Engineer: The site combines greasy side chains on β-strands, exposed backbone and an acidic loop. How does an antibody cover the nonpolar patches while satisfying the polar groups it buries?

The target is an HMA domain-containing protein from Rhodobacterales: MKTLMIFSVPKMTCGHCISAIEKGIKAKGPSAVIATDLDLYLVTVQSTLEQAAVRQTIVDAGYDASVA

The starting antibody Fv is: VH: QVQLLESGGKLVKPGGSLRLSCAASGFTFEDSAMIWIRQAPGKGLEWISYIRARNGKKIYADSLMGRFTISRDNAKNSLYLQMNSLRTEDTAVYYCARRSPYDDEDSGGLRLDMHWGQGTLVTVSS VL: DIVMTQSPLSLPVTPGEPASISCRSSQSLDNSSGMAYLEWYLQKPGQSPQLLIYLASFRASGVPDRFSGSGSGTDFTLKISRVEAEDAGVYYCMQGMSSPRTFGGGTKVEIK

Predicted complex (target, then binder):
Amino acid sequence: MKTLMIFSVPKMTCGHCISAIEKGIKAKGPSAVIATDLDLYLVTVQSTLEQAAVRQTIVDAGYDASVA
Amino acid sequence: QVQLLESGGKLVKPGGSLRLSCAASGFTFEDSAMIWIRQAPGKGLEWISYIRARNGKKIYADSLMGRFTISRDNAKNSLYLQMNSLRTEDTAVYYCARRSPYDDEDSGGLRLDMHWGQGTLVTVSS
Amino acid sequence: DIVMTQSPLSLPVTPGEPASISCRSSQSLDNSSGMAYLEWYLQKPGQSPQLLIYLASFRASGVPDRFSGSGSGTDFTLKISRVEAEDAGVYYCMQGMSSPRTFGGGTKVEIK
């Protein structure tokens, strides 16, 4: 079952950052649906992936992330 | 608890200027995006301006034509809207709003939330 | 600017019955992964607006599960499965796809 996850990603400041994060998450969960908010530095993910795994994927893309 | 209190709304003549303030409490102000939304009497909502978290990017509705400036003072937990060259169509209740994630105890997870102040009335009339 | 068009303008409903509100945008609100940047707000009489739905289908904090959002692309719907008296007010859709963000004209839900 897909769950909704929201992460704070304070260093996500541009479109390149968004692409890197989306690509990383899609590689682990191709059915993931991702939205970003550059105003609040938020990444919203709907996926069957575990929350900790998604957070780590964002970190692996180079951006500190915390559960918002 | 989150509180937003707008102030500064009053009667102003066309061509005049006015500065609105929004005092915030109950959250980490600098981590939030802050928004001004207005509602003319008997009309719908109009998003007019927001400022990203910290002293980030400022965005304005095209209809403002450069007449308004949004700003924030993170040390005072305050959001401002400087309005110049006011017109009668700027008559509205002006709302201060905050977007943030929220920990929803009922669902055991986080949801997006939005908090609004009560609004301050600006009347532009001769 | 993206134009948001709501219908109907006014929606009288009987308590306990379903209600449905339509919102159409002049451009697609979908991002590349299929998430739509569409929100729904309710303004109850004499109150500030409140967020109901974000990203087309996700309920905001404290919003009862009788509210549901659906749609993609340019066509979106808010449904109330069983209307209650406290649901009266004006409902607005809003797009967050491009700047400036824009609201629909509103749908007034009245309890009969």

Analyst: All structures and outcomes here are computational predictions, not experimental measurements. H: and L: mark the antibody's heavy and light chains, each numbered sequentially; unprefixed residues are the target's.

At the start, the heavy chain meets the loop around D39 and L40 and reaches L42 and A68. The light chain lies along V33 to T36 and extends to L4, T44 and Q46.

Engineer: What does H:L110→D/L:D30→T do?

Analyst: The calculation favors it, making it the best design so far. In CDR-H3, leucine rested against V67 and A68, whereas aspartate only grazes L4 and I6. L:30 has no lasting contact either way. These contacts don't explain the gain.

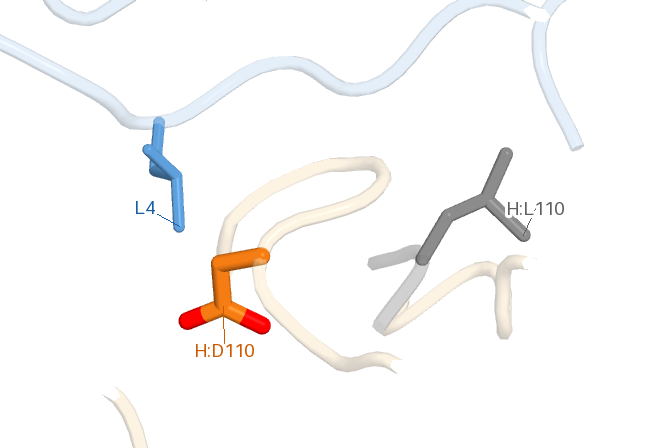
H:L110→D near target L4, with the old binder overlaid on the new pose, the old side chain gray, the new orange and target residues blue. In every panel, a dashed line is a polar contact in that particular model; the discussion ignores those that don't recur across predictions.

Engineer: And H:R52→L/H:G109→I/L:N31→L/L:R101→E?

Analyst: It is strongly disfavored, and no reliable pose emerges. H:R52 and L:N31 hydrogen-bonded to the backbone of L38 and I34, which leucine side chains cannot do. L:R101 paired with D37 and D39, which glutamate would likely repel. Any of these could be responsible.

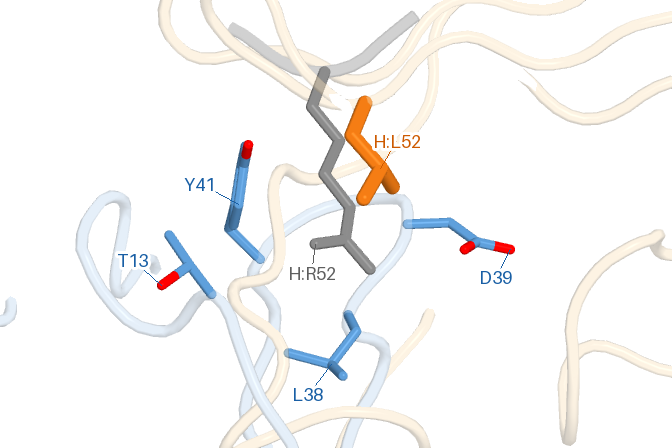
H:R52→L overlaid on the earlier pose near L38, D39 and Y41.

Engineer: What about H:R52→S alone?

Analyst: The calculation disfavors it, and the pose becomes uncertain. This CDR-H2 arginine bonded to the L38 backbone and lay against L38 and Y41. Serine can also donate a hydrogen bond, but is probably too short to reach.

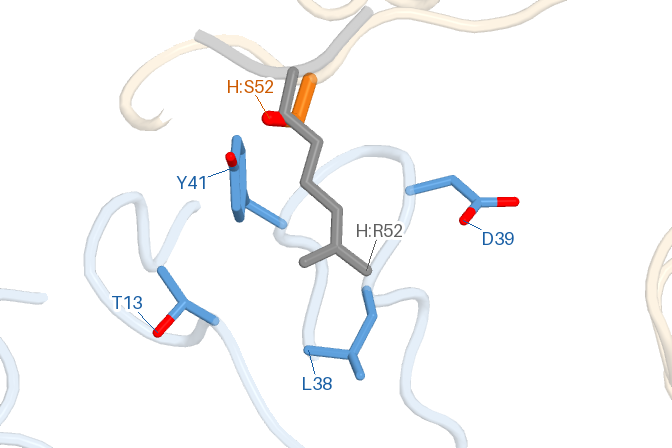
H:R52→S overlaid on the earlier pose near L38, D39 and Y41.

Engineer: How does H:I35→V/H:R52→A/L:Y54→E/L:F58→H fare?

Analyst: It is heavily disfavored, with no dependable placement. Arginine is lost again, H:35 shrinks beside L40, and two aromatic residues covering L4 become more polar. That plausibly weakens both ends of the interface.

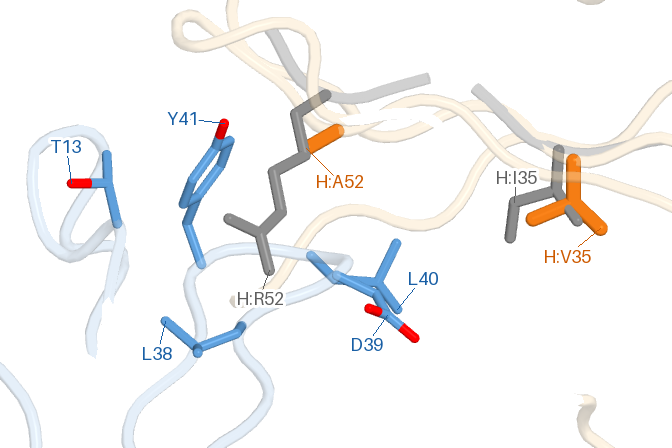
H:R52→A/H:I35→V overlaid on the earlier pose near L38, D39, L40 and Y41.

Engineer: Suppose CDR-H3 takes H:G108→R/H:D110→Y/H:R111→I/H:L112→V.

Analyst: The calculation goes strongly against it and finds no convincing pose. Of the original four, only H:D110 even brushed the target, at L4 and I6. Added bulk or a reshaped loop seems likelier than lost contacts.

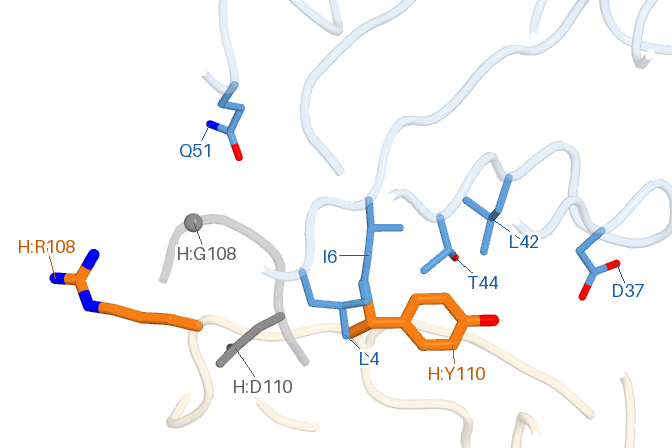
H:D110→Y/H:G108→R with nearby L4, I6, D37, L42 and T44.

Engineer: And H:A53→I/H:L112→P?

Analyst: That pair is disfavored, and its placement is unclear. H:A53 hydrogen-bonded to Y41 through its backbone, while H:L112 had no stable contact. A branched side chain might disturb that bond, or proline might distort CDR-H3.

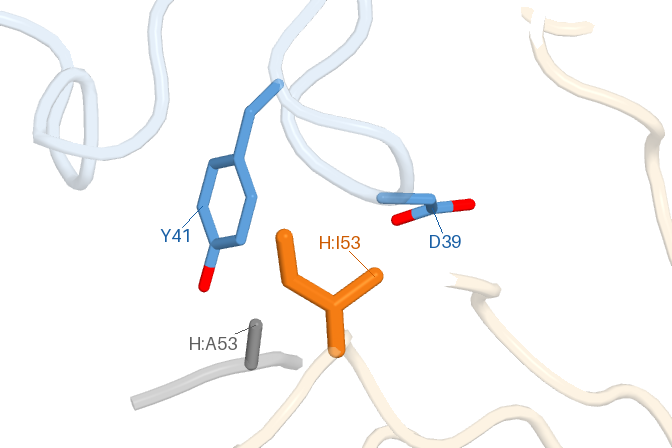
H:A53→I near D39 and Y41.

Engineer: What comes of H:A33→Y/H:G108→A?

Analyst: A disfavored design, without a trustworthy pose. H:A33 in CDR-H1 just reached D39 and L40, and tyrosine may be too large there. Alternatively, CDR-H3 may need the flexibility of H:G108, which had no regular target contact.

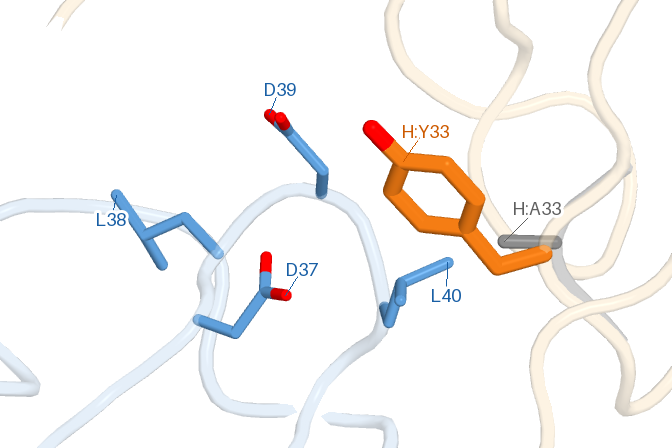
H:A33→Y overlaid on the earlier pose near D39 and L40.

Engineer: How about H:A33→L/H:A53→K/H:P101→V/L:R101→K?

Analyst: This is favored, and all four edits carry forward. H:L33 sits against D39 and L40, which alanine only skimmed. H:K53 leans on Y41 in place of the backbone bond. H:V101 holds L42 and A68, though not proline's I6, and L:K101 keeps the D39 salt bridge but drops D37. The pose shifts, and H:D110 now meets A68. Better filling beside L40 may help, but no edit is isolated.

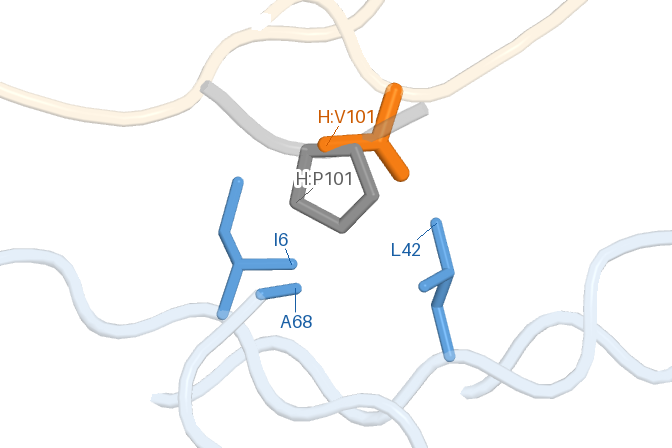
H:P101→V near I6, L42 and A68.

Engineer: What happens with H:Y102→V/L:M97→F?

Analyst: The calculation favors the pair, giving a new best design so far. Neither position, in CDR-H3 and CDR-L3 respectively, touches the target consistently before or after, so any benefit is presumably indirect.

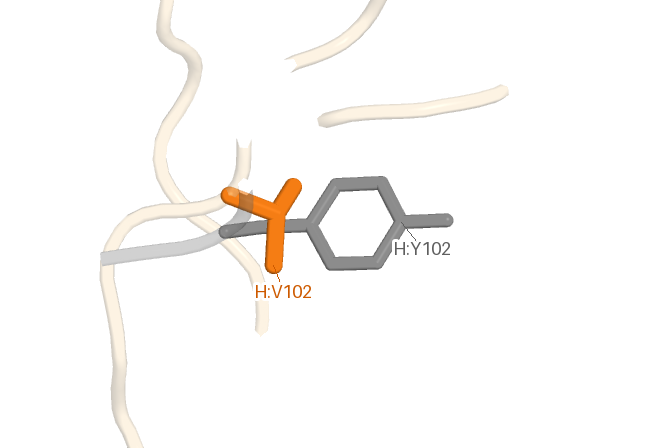
H:Y102→V, with no target residue close enough to draw.

Engineer: And H:L112→E/L:G34→H/L:Y37→I/L:F58→V?

Analyst: It is disfavored by a wide margin. H:E112 touches L42 but brings negative charge close to D37. L:I37 loses tyrosine's contact with A35 and its bond to the T36 backbone. L:V58 gives up Q46 and scarcely reaches L4. L:N31 loses its bond to I34, and L:S33 leaves V33. New bonds from L:H34 to E22 and between the L:S33 and I34 backbones apparently cannot compensate.

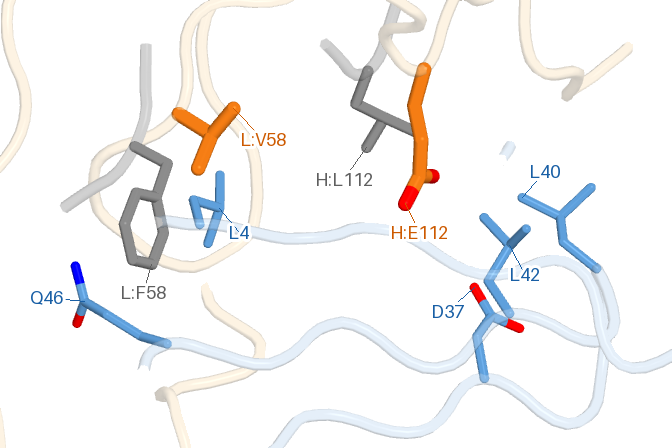
H:L112→E/L:F58→V with nearby L4, D37, L40, L42 and Q46.

Engineer: What about H:R52→I/H:L112→P?

Analyst: Strongly disfavored, with no settled pose. In the best design so far, H:R52 both bonds to the L38 backbone and forms a salt bridge with D39. Isoleucine offers neither, although the proline, replacing a leucine that grazed L40, may share the blame.

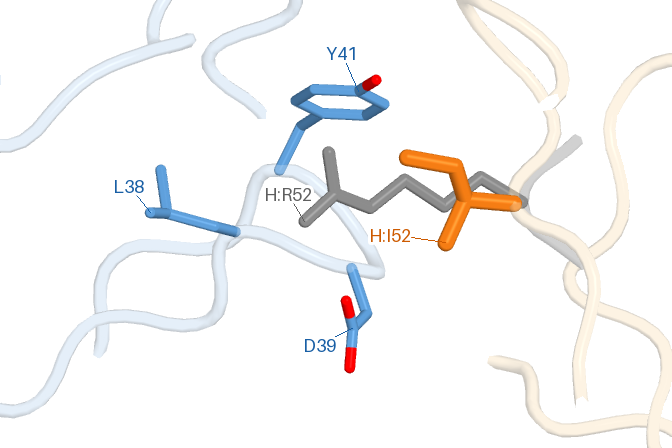
H:R52→I overlaid on the earlier pose near L38, D39 and Y41.

Engineer: What if H:L33→A/H:V101→P restores two starting residues?

Analyst: The calculation disfavors that sharply. Alanine keeps D39 but loses L40. Valine by now spans I6, L42 and A68, whereas proline retains only L42. At least one of these aliphatic side chains seems important in this pose.

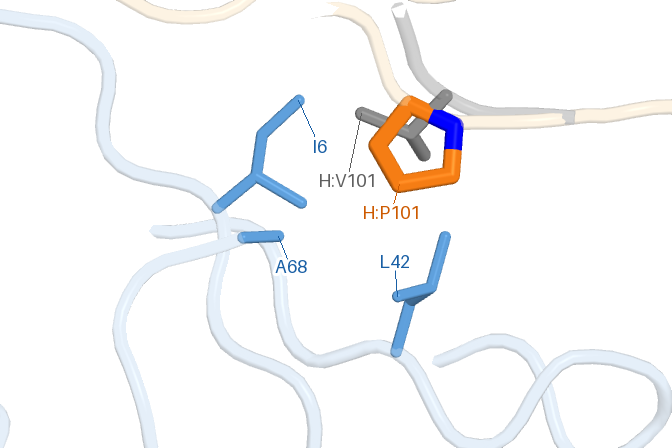
H:V101→P near I6, L42 and A68.

Engineer: And H:L33→A/H:K53→L/H:D110→F/L:F58→N?

Analyst: It is heavily disfavored. H:A33 still meets D39 and L40. H:L53 keeps Y41 and adds L40 and a backbone bond to D39, while H:F110 adds V67 to A68. L:N58 loses Q46. With contacts mostly gained, they account poorly for so large a drop.

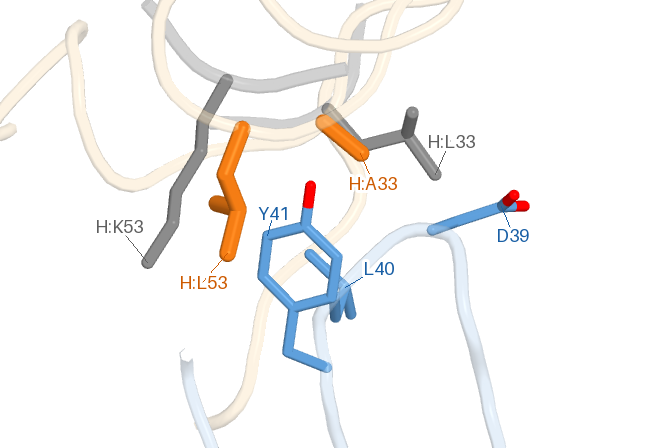
H:K53→L/H:L33→A near D39, L40 and Y41.

Engineer: What does L:F58→N do by itself?

Analyst: It is disfavored, though less than the four edits together. Phenylalanine in CDR-L2 spans L4 and Q46, while asparagine reaches only L4. The broad ring probably covers this strand surface better than a small amide.

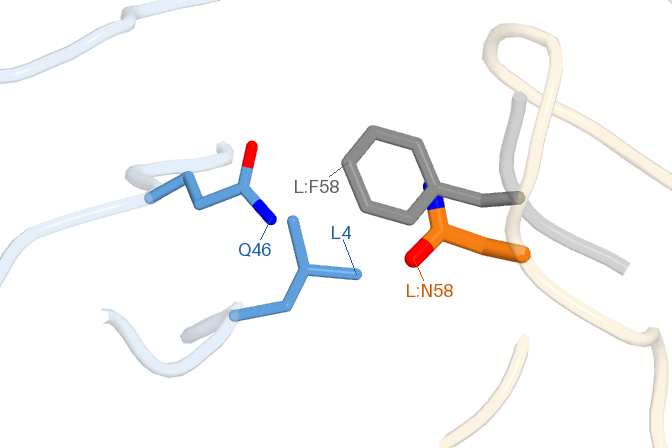
L:F58→N near L4 and Q46.

Engineer: How does H:D103→Y/H:R111→V/L:A36→S/L:G96→T fare?

Analyst: Favored by the calculation, it becomes the best design so far. H:R111 brushed L4 and I6, and valine brushes only I6. The other three positions make no persistent contact, but framework residue L:Y54 regains L4. Removing charge near nonpolar residues may help, though the credit cannot be divided.

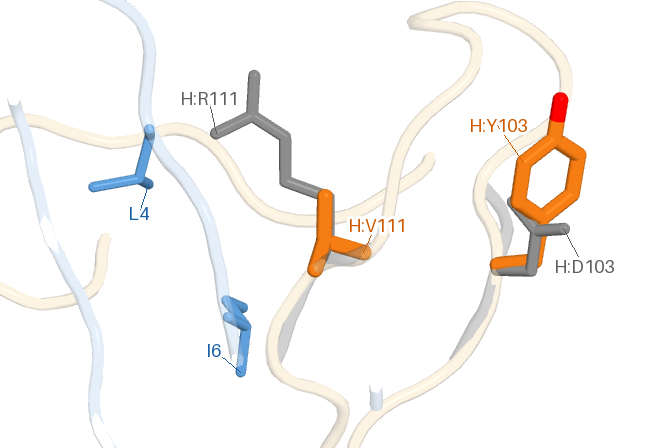
H:R111→V/H:D103→Y with nearby L4 and I6.

Engineer: And H:D110→G?

Analyst: The calculation favors this single edit, and it is kept. Aspartate grazed I6, V67 and A68; glycine grazes I6 and A68. It may spare a carboxylate from losing water beside nonpolar groups, or let the loop relax. Since the earlier leucine was also dispensable, this position appears to need little side chain.

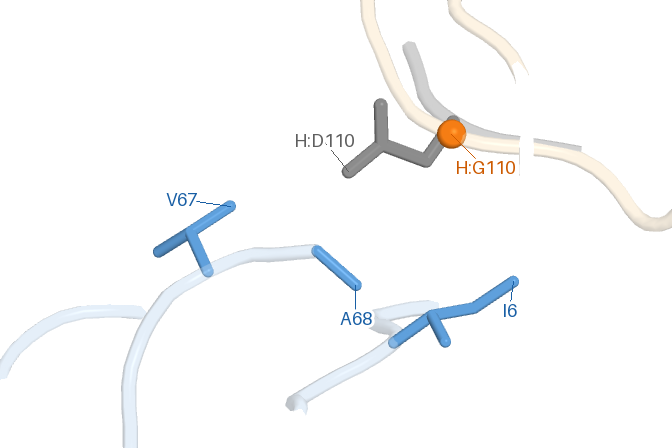
H:D110→G near I6, V67 and A68.

Engineer: What about H:K53→F/L:Y37→V?

Analyst: It is strongly disfavored, leaving the pose unresolved. Lysine lay against Y41, where a rigid ring may fit poorly. Valine cannot supply the hydroxyl that bonded L:Y37 to the T36 backbone, and offers less surface to A35. Either edit could be at fault.

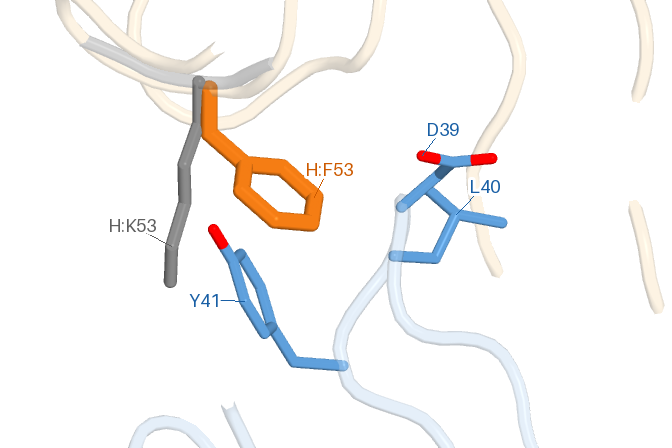
H:K53→F overlaid on the earlier pose near D39, L40 and Y41.

Engineer: And L:S33→V/L:M35→D?

Analyst: The calculation disfavors it strongly and yields no credible pose. In CDR-L1, serine touched V33 and bonded to the I34 backbone, while methionine covered V33, I34 and A35. The pair removes a hydroxyl and puts charge against a nonpolar stretch, both probably costly.

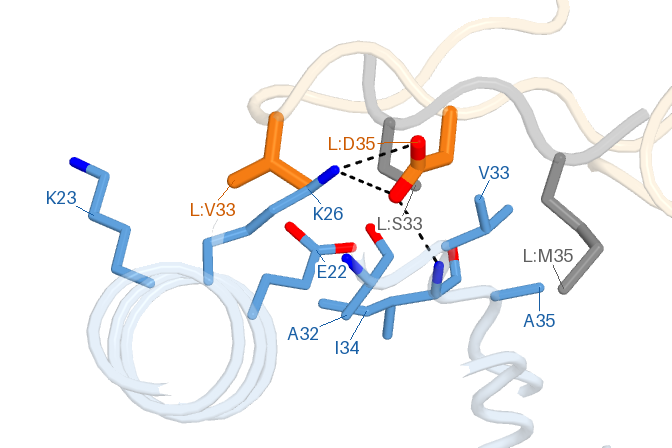
L:M35→D/L:S33→V overlaid on the earlier pose near V33, I34 and A35.

Engineer: Which design comes out best overall?

Analyst: The one completed by H:D110→G, which also carries the other four favored sets of edits. The calculation favors it greatly over the start, and its predicted interface is confident.

Its sequence is: VH: QVQLLESGGKLVKPGGSLRLSCAASGFTFEDSLMIWIRQAPGKGLEWISYIRKRNGKKIYADSLMGRFTISRDNAKNSLYLQMNSLRTEDTAVYYCARRSVVYDEDSGGGVLDMHWGQGTLVTVSS VL: DIVMTQSPLSLPVTPGEPASISCRSSQSLTNSSGMSYLEWYLQKPGQSPQLLIYLASFRASGVPDRFSGSGSGTDFTLKISRVEAEDAGVYYCMQTFSSPKTFGGGTKVEIK

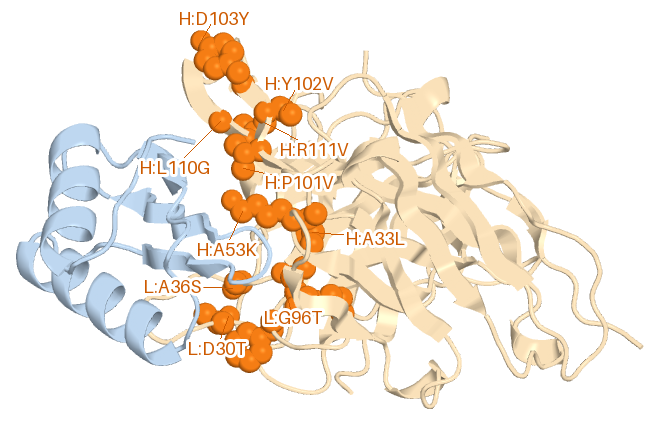
The final complex, with the target pale blue, the binder pale orange and side chains that differ from the start as orange spheres.

Engineer: So what does this target want from a binder?

Analyst: At the acidic loop, the predictions favor positive charge and hydrogen-bond donors: H:R52 for D39 and the L38 backbone, supported at D39 by H:Y50 and L:K101. Next door, H:L33 and H:R99 cover L40, and H:K53 rests on Y41.

Along the exposed strand, they favor keeping L:N31, L:S33 and L:Y37 as backbone partners, with nonpolar L:M35 and L:L55 alongside. The hydrophobic face suits compact H:V101 over I6, L42 and A68, aromatic L:Y54 and L:F58 over L4, and glycine at H:110.

Single edits support H:R52, L:F58 and H:G110; the rest is inferred from combinations and modelled contacts. The predictions argue against replacing H:R52, shrinking L:F58, stripping CDR-L1 of its hydrogen-bonding groups, crowding CDR-H3, or placing acidic side chains near D37, D39 or the nonpolar patches.